# Shaping a nanobody against pullulanase

The target is pullulanase from Bacillales, possibly a single domain of it: MEITGHLIEEIIDPTGILEGQRYEFLLDIEVPEDDELYSEDGLSLRVLFYKDEKGSKILNYHFFFSDEKALDFALDEEEEKMVESYCRMNLPA

The starting nanobody, numbered sequentially along its chain, is: QWQLVESGGGLVQAGGSLRLSCTASGFTFSNFIMGWYRQTAGNEREWVAWISSSGKTKYADSVKGRFTISRDNAKNTVYLQMNSLKPEDTAVYYCAALDELMLSLRYRFYWGQGTPVTVSS

Predicted starting complex, target first:
Amino acid sequence: MEITGHLIEEIIDPTGILEGQRYEFLLDIEVPEDDELYSEDGLSLRVLFYKDEKGSKILNYHFFFSDEKALDFALDEEEEKMVESYCRMNLPA
Amino acid sequence: QWQLVESGGGLVQAGGSLRLSCTASGFTFSNFIMGWYRQTAGNEREWVAWISSSGKTKYADSVKGRFTISRDNAKNTVYLQMNSLKPEDTAVYYCAALDELMLSLRYRFYWGQGTPVTVSS
Repeated sequence: MEITGHLIEEIIDPTGILEGQRYEFLLDIEVPEDDELYSEDGLSLRVLFYKDEKGSKILNYHFFFSDEKALDFALDEEEEKMVESYCRMNLPA
Repeated sequence: QWQLVESGGGLVQAGGSLRLSCTASGFTFSNFIMGWYRQTAGNEREWVAWISSSGKTKYADSVKGRFTISRDNAKNTVYLQMNSLKPEDTAVYYCAALDELMLSLRYRFYWGQGTPVTVSS
């Protein structure tokens, strides 16, 4: 699994009761052609990423194809660390 | 398929009390901010209260001290206790839900069907 690009957007809490900052990452993902998640149209990973003064972490994620329907697949431990590091490194200054 | 079903509305005299309930199904209730809106004919929906998944609350100024929002995660239910009711509280009351763990504000609020409340003078 390889991350080849991203879009990022800060999520504004419309209720005003949640703490910390939240970002939506849309990650472009490449997988081998023999992978169950392989698609000619491309694979994406949507990540809800949390940040406060103490640190940052993934809150939730899902894979999706061009139809944007969430897929029921999980990151393994190594993949999750890679995604978390990528999002952390790409937060706005 | 998700669903929000409100109940507990009705007719009450000014100064009285009502308790509204909203029961959720088809999603993981404990991950949601729950709330109440109300609407009178010809007007936009007015926000009343929010309660977070952890139990933090926020109220509109017009209802502070009179209304209390609460939740029971075991019953997938949010409540609105309405005390010291006034004729201006007359409205259709809507349950609202927002998933704290969904990946964007692009997902809309989830809405119930509404329960009417009439406060007579």

Every structure and binding effect described here is computed rather than measured.

## CDR1 and CDR3

The first trial makes two swaps in the binder, I33->M in CDR1 and S104->D in CDR3, and the predicted effect is negative. I33 rests against T15, I17 and L18 in a target loop, while S104 only grazes target I11 and E24. The variant cannot be placed reliably on the target, and neither swap can be singled out.

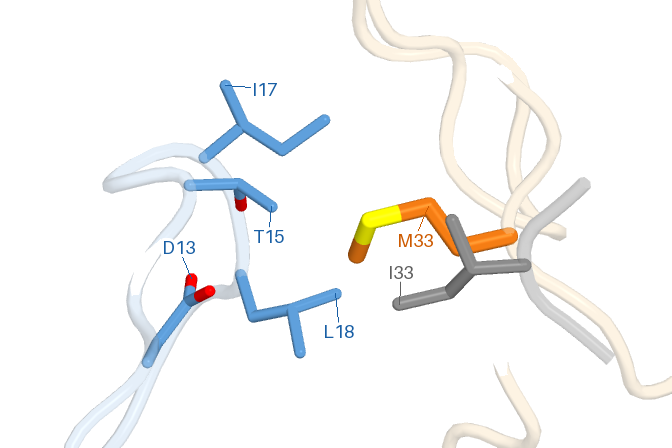
I33->M near target D13, T15, I17 and L18, with the old side chain in gray, the new one in orange and target residues in blue. These views use one predicted model apiece and draw its polar contacts as dashes; the discussion ignores those that don't recur across predictions.

On its own, I33->E is predicted to diminish binding sharply. No dependable binding geometry emerges, but a likely cause is the cost of pressing a charge against the greasy side chains of target I17 and L18.

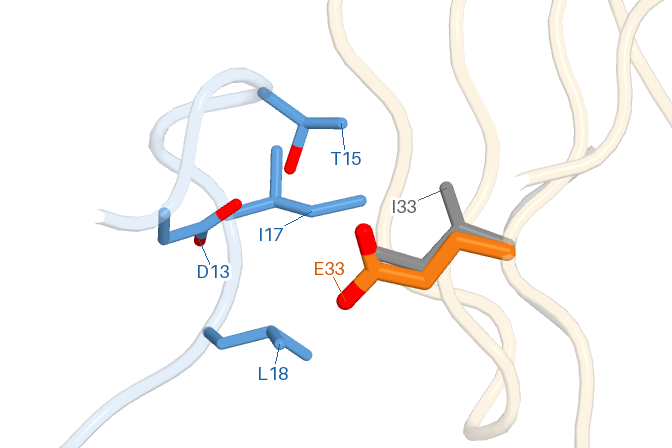
I33->E laid onto the earlier pose, with target D13, T15, I17 and L18.

With L101->F, predicted affinity hardly moves. The backbone of L101 hydrogen-bonds to target N60, whereas F101 merely brushes target L48. Its neighbors seem to compensate: binder L103 takes up a backbone bond to N60, and binder M102 and L105 settle against L48. The starting sequence remains the working design.

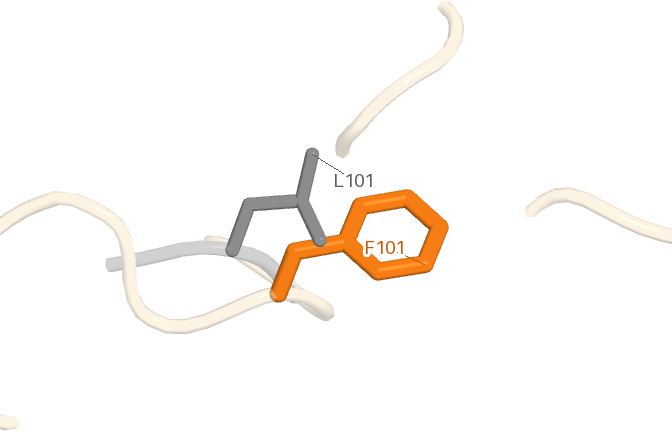
L101->F, with the old binder laid onto the new pose.

## Around the target loop from P14 to E19

Two CDR2 swaps, K56->R and K58->R, are together predicted to boost binding. R56 keeps the salt bridge to target E19, adds packing against I17 and E19, and hydrogen-bonds to the I17 backbone. R58, like the lysine before it, bonds to the target's T15 backbone and leans on I17. Arginine's broad, flat tip offers several hydrogen-bond donors, which may suit this exposed loop backbone. Both swaps enter the working design.

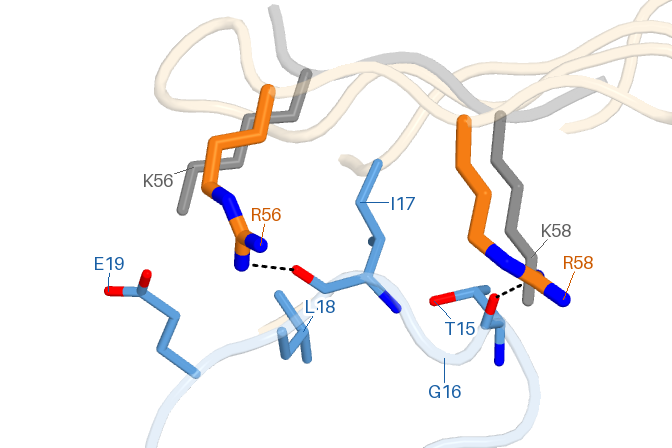
K56->R and K58->R beside target T15 through E19.

The next trial combines I33->K, W50->T and S104->Y, and predicted affinity is far lower. The new contacts are uncertain. Plausibly, lysine brings an unwelcome charge to target I17 and L18, while threonine cannot cover target T15 as the tryptophan does.

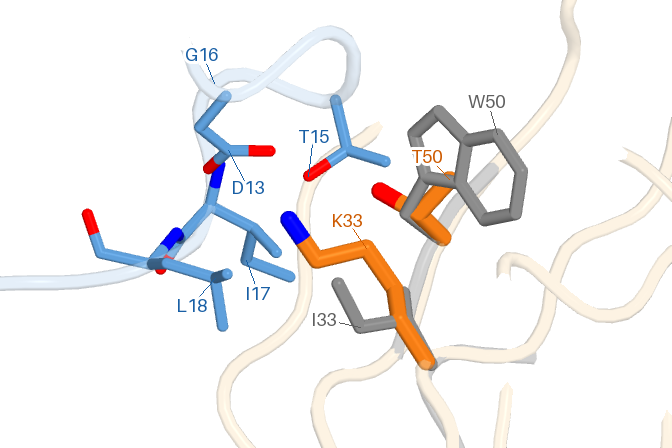
I33->K and W50->T laid onto the earlier pose, with target D13 and T15 through L18.

A variant with I33->L, S104->P and F109->L is expected to be a much weaker binder. With no trustworthy pose, all three are suspects. Leucine at 33 branches differently against the target loop, proline restricts the CDR3 backbone, and position 109 loses the ring that lies on target P14.

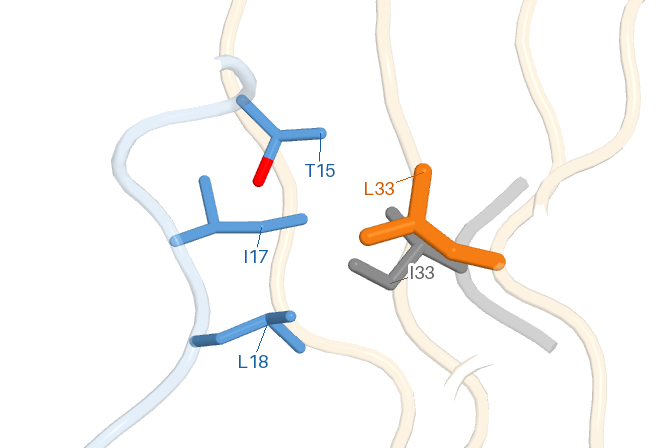
I33->L with target T15, I17 and L18.

Pairing S104->E with F109->S has a negative predicted effect. Glutamate could be repelled by target E24, and serine offers little to replace the ring on target P14. Both ideas are tentative, since the variant's position on the target is unresolved.

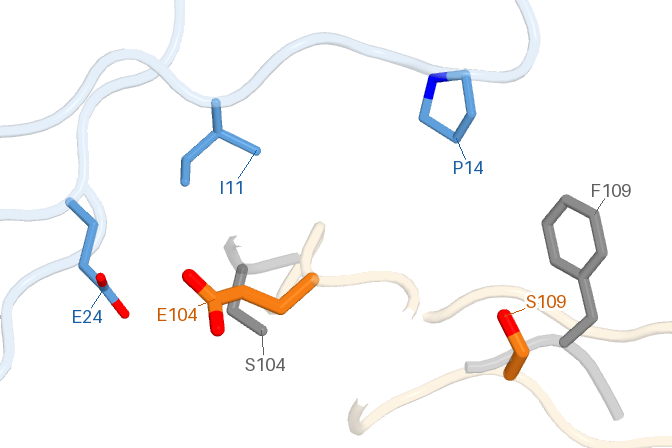
S104->E and F109->S near target I11, P14 and E24.

After W50->E, S52->M and R56->N, the nanobody is predicted to bind far more weakly. In the working design, W50 covers target T15, S52 meets I17, and R56 holds both I17 and E19. The variant's contacts cannot be read with confidence, but removing a positive charge and adding a negative one probably suits this acidic loop poorly.

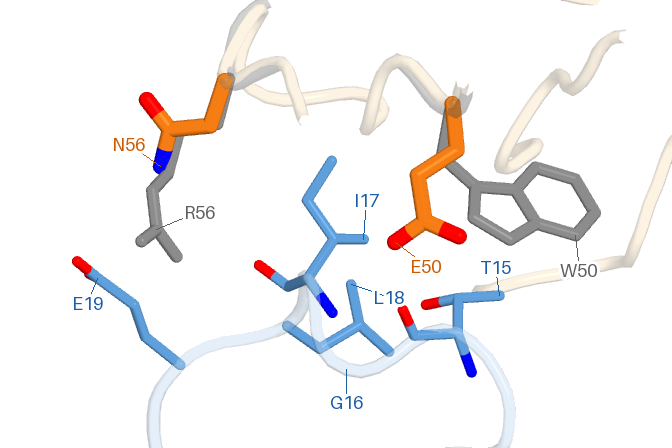
R56->N and W50->E laid onto the earlier pose, with target T15 through E19.

## CDR3 and the target's strands

Predicted affinity is higher with I33->V and M102->E. Valine reaches target T15, I17 and L18 just as isoleucine does. The visible difference is at 102, where methionine only skims target N60 but glutamate hydrogen-bonds to N60 and H62. A hydrogen-bond acceptor seems a better match for these polar strand residues, though this trial does not separate the swaps. Both are carried forward.

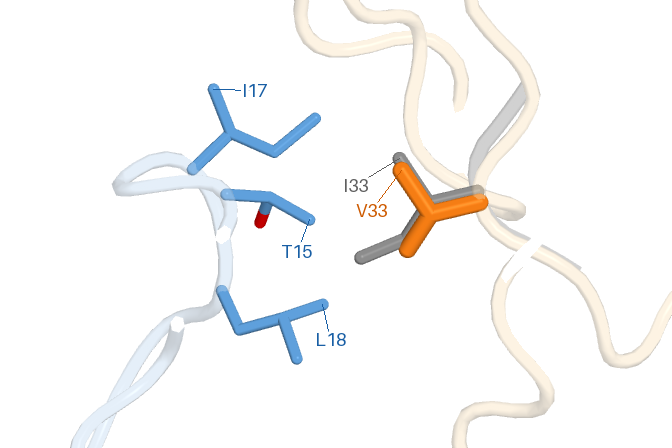
I33->V against target T15, I17 and L18.

Making L105->V and F109->L leaves predicted binding about the same. Position 105, which now lies against target E9, keeps that contact, while L109 loses its hold on target P14. The ring at 109 therefore looks dispensable here. Neither swap is kept.

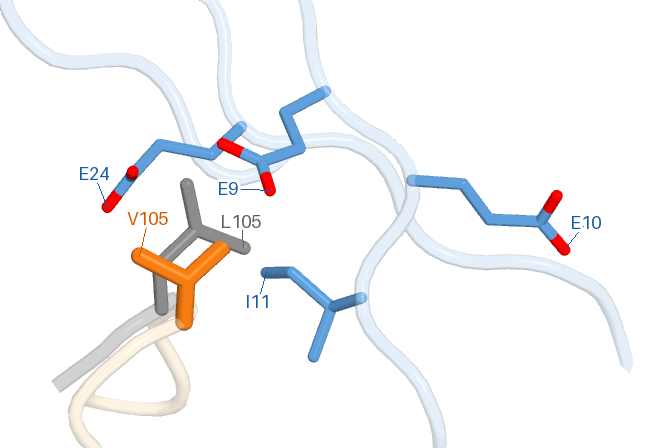
L105->V with target E9, E10, I11 and E24.

The trio L105->E, R106->F and R108->E has a positive predicted effect. Their own contacts do not explain it: E105 sits near the like charge of target E9, position 106 gives up a faint touch on target E68, and 108 has no stable partner before or after. The benefit may be indirect, as binder L101 gains packing on target L59 and N60, and binder E102 on target H62. All three join the working design.

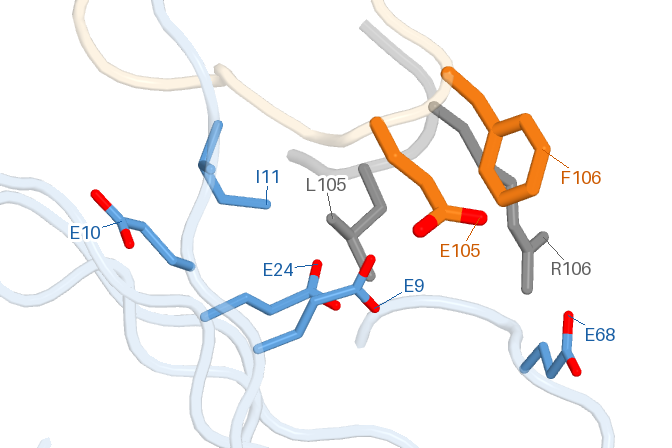
L105->E and R106->F with target E9, E10, I11, E24 and E68.

## Across the loop and the strands

Reversing an earlier swap with V33->I makes no appreciable difference to predicted affinity. Both side chains cover target T15, I17 and L18, which suggests that M102->E drives the gain it shared with I33->V. Valine stays.

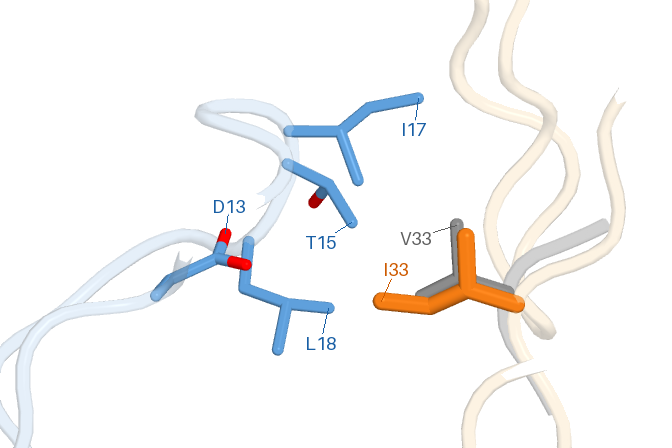
V33->I beside target D13, T15, I17 and L18.

Together, W50->N and E102->S are predicted to diminish binding greatly. Asparagine trades the tryptophan's packing on target T15 and I17 for a hydrogen bond to the T15 backbone. The short serine loses the bonds to target N60 and H62, and binder L101 stops packing on N60. New contacts from binder R58 to target G16 and binder F109 to target T15 apparently cannot make up for this.

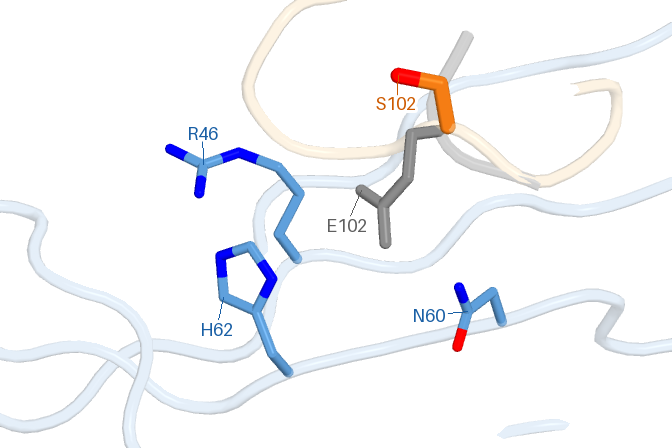
E102->S with target R46, N60 and H62.

The single swap S104->W is expected to make a stronger binder. Serine hardly reaches target I11, E24 and R46, whereas tryptophan spreads across target E24, R46, V47, L48, N60 and H62. Its large ring appears to cover strand surface that serine leaves unused. Nearby, binder L103 gains target P14, and binder E105 forms a backbone hydrogen bond to target E24, although this brings their negative charges close. W104 goes into the working design.

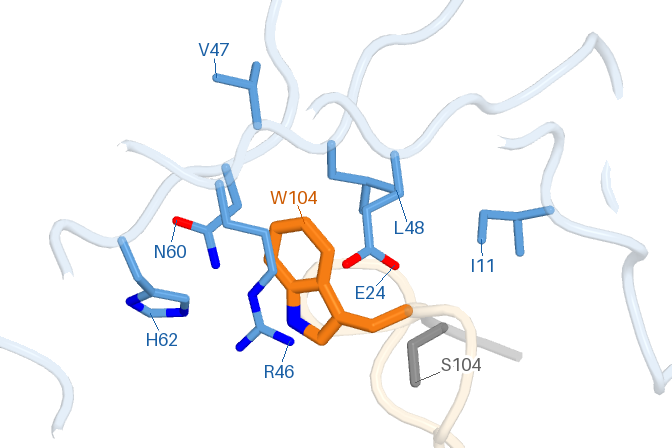
S104->W among target I11, E24, R46, V47, L48, N60 and H62.

For L103->Q with E105->I, the predicted effect is strongly negative. The local contacts give little warning. Q103 still lies on target I11 and P14 and adds a hydrogen bond to D13. I105 removes the charge repulsion, keeps its backbone bond and nestles against target E9, I11 and E24. Binder E102 does lose its hydrogen bond to target H62, and burying a polar glutamine may be costly, but the size of the drop is not clearly explained.

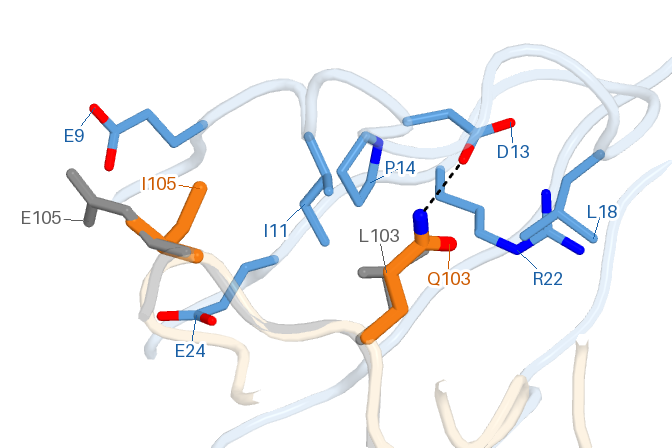
L103->Q and E105->I with target E9, I11, D13, P14 and E24.

A design carrying W50->L and W104->Q is predicted to bind much more weakly. Leucine keeps target T15 but misses I17, and glutamine makes only glancing contact with the target. Binder L103 also lets go of target I11 and P14, and binder E105 loses its backbone bond to target E24. This suggests that W104 helps seat its neighbors, though either swap could contribute to the loss.

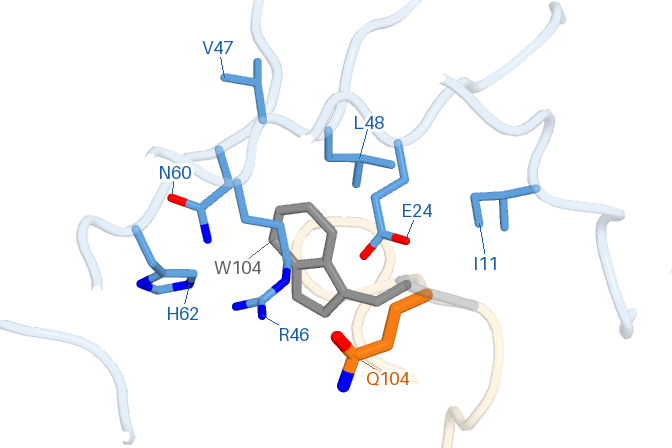
W104->Q among target I11, E24, R46, V47, L48, N60 and H62.

The predicted effect of V33->T is neutral. Threonine retains target T15 while losing I17 and L18. Like valine and isoleucine, it branches at the first side-chain carbon, so this compact, beta-branched shape may matter more than being fully hydrophobic. The working design keeps valine.

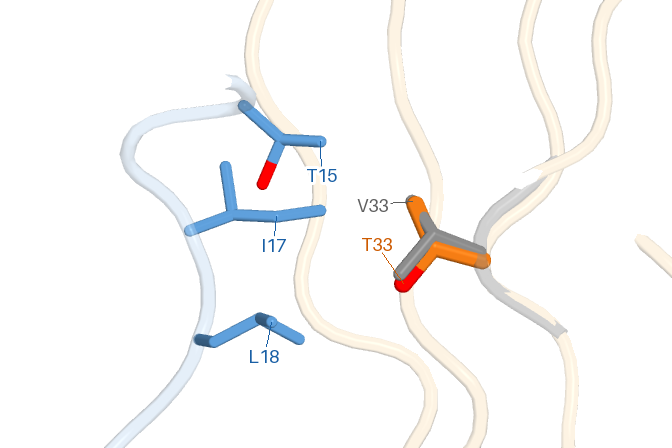
V33->T with target T15, I17 and L18.

With R56->F and L101->F, predicted affinity is essentially unchanged. F56 still lies against target E19 but gives up the salt bridge and the bond to the I17 backbone. F101 keeps its backbone bond to target N60 and shifts its packing to L59. Either both swaps are tolerated or their effects cancel, and neither is adopted.

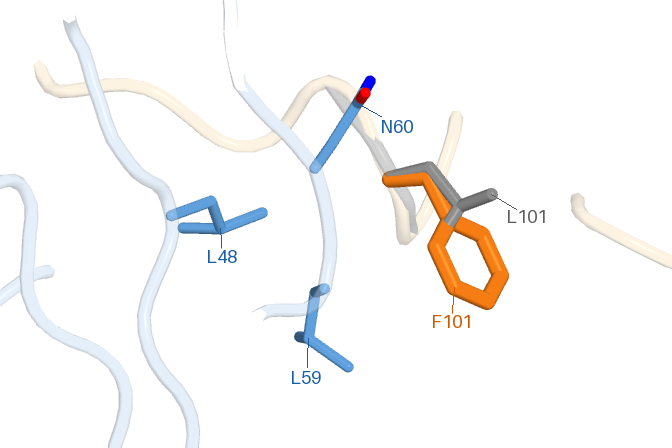
L101->F near target L48, L59 and N60.

## The whole interface

The best design carries I33->V, K56->R, K58->R, M102->E, S104->W, L105->E, R106->F and R108->E. It has a confidently modelled interface and is predicted to bind far more tightly than the starting nanobody.

Its sequence is: QWQLVESGGGLVQAGGSLRLSCTASGFTFSNFVMGWYRQTAGNEREWVAWISSSGRTRYADSVKGRFTISRDNAKNTVYLQMNSLKPEDTAVYYCAALDELELWEFYEFYWGQGTPVTVSS

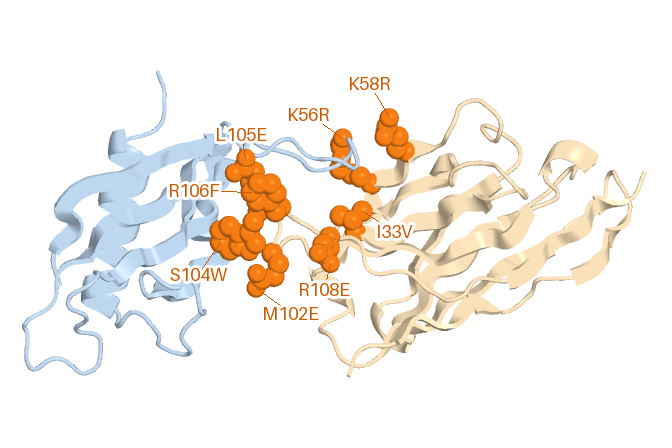
The final complex, with the target in pale blue, the binder in pale orange and side chains that differ from the start as orange spheres.

The predictions favor a binder that holds both the target's loop from P14 to E19 and the neighboring strands. Against the loop, they favor a beta-branched residue at binder position 33, tryptophan at 50 over target T15 and I17, and arginines at 56 and 58 that bond to the loop backbone. The salt bridge to target E19 may not be essential.

Against the strands, the clearest predicted gain comes from tryptophan at binder position 104. Glutamate at 102 is favored as a partner for target N60 and H62. Position 101 accepts leucine or phenylalanine, and leucine is the safer choice at 103, over target I11 and P14. Binder E105, F106 and E108 are supported only as a group.

The predictions argue against a charge at 33, most directly a negative one. Every variant that shrinks W50, E102 or W104 is also predicted to bind much more weakly, though always alongside other swaps. Extra contacts alone are a poor guide: the computed results favor keeping both tryptophans seated and the hydrogen bonds of E102 intact.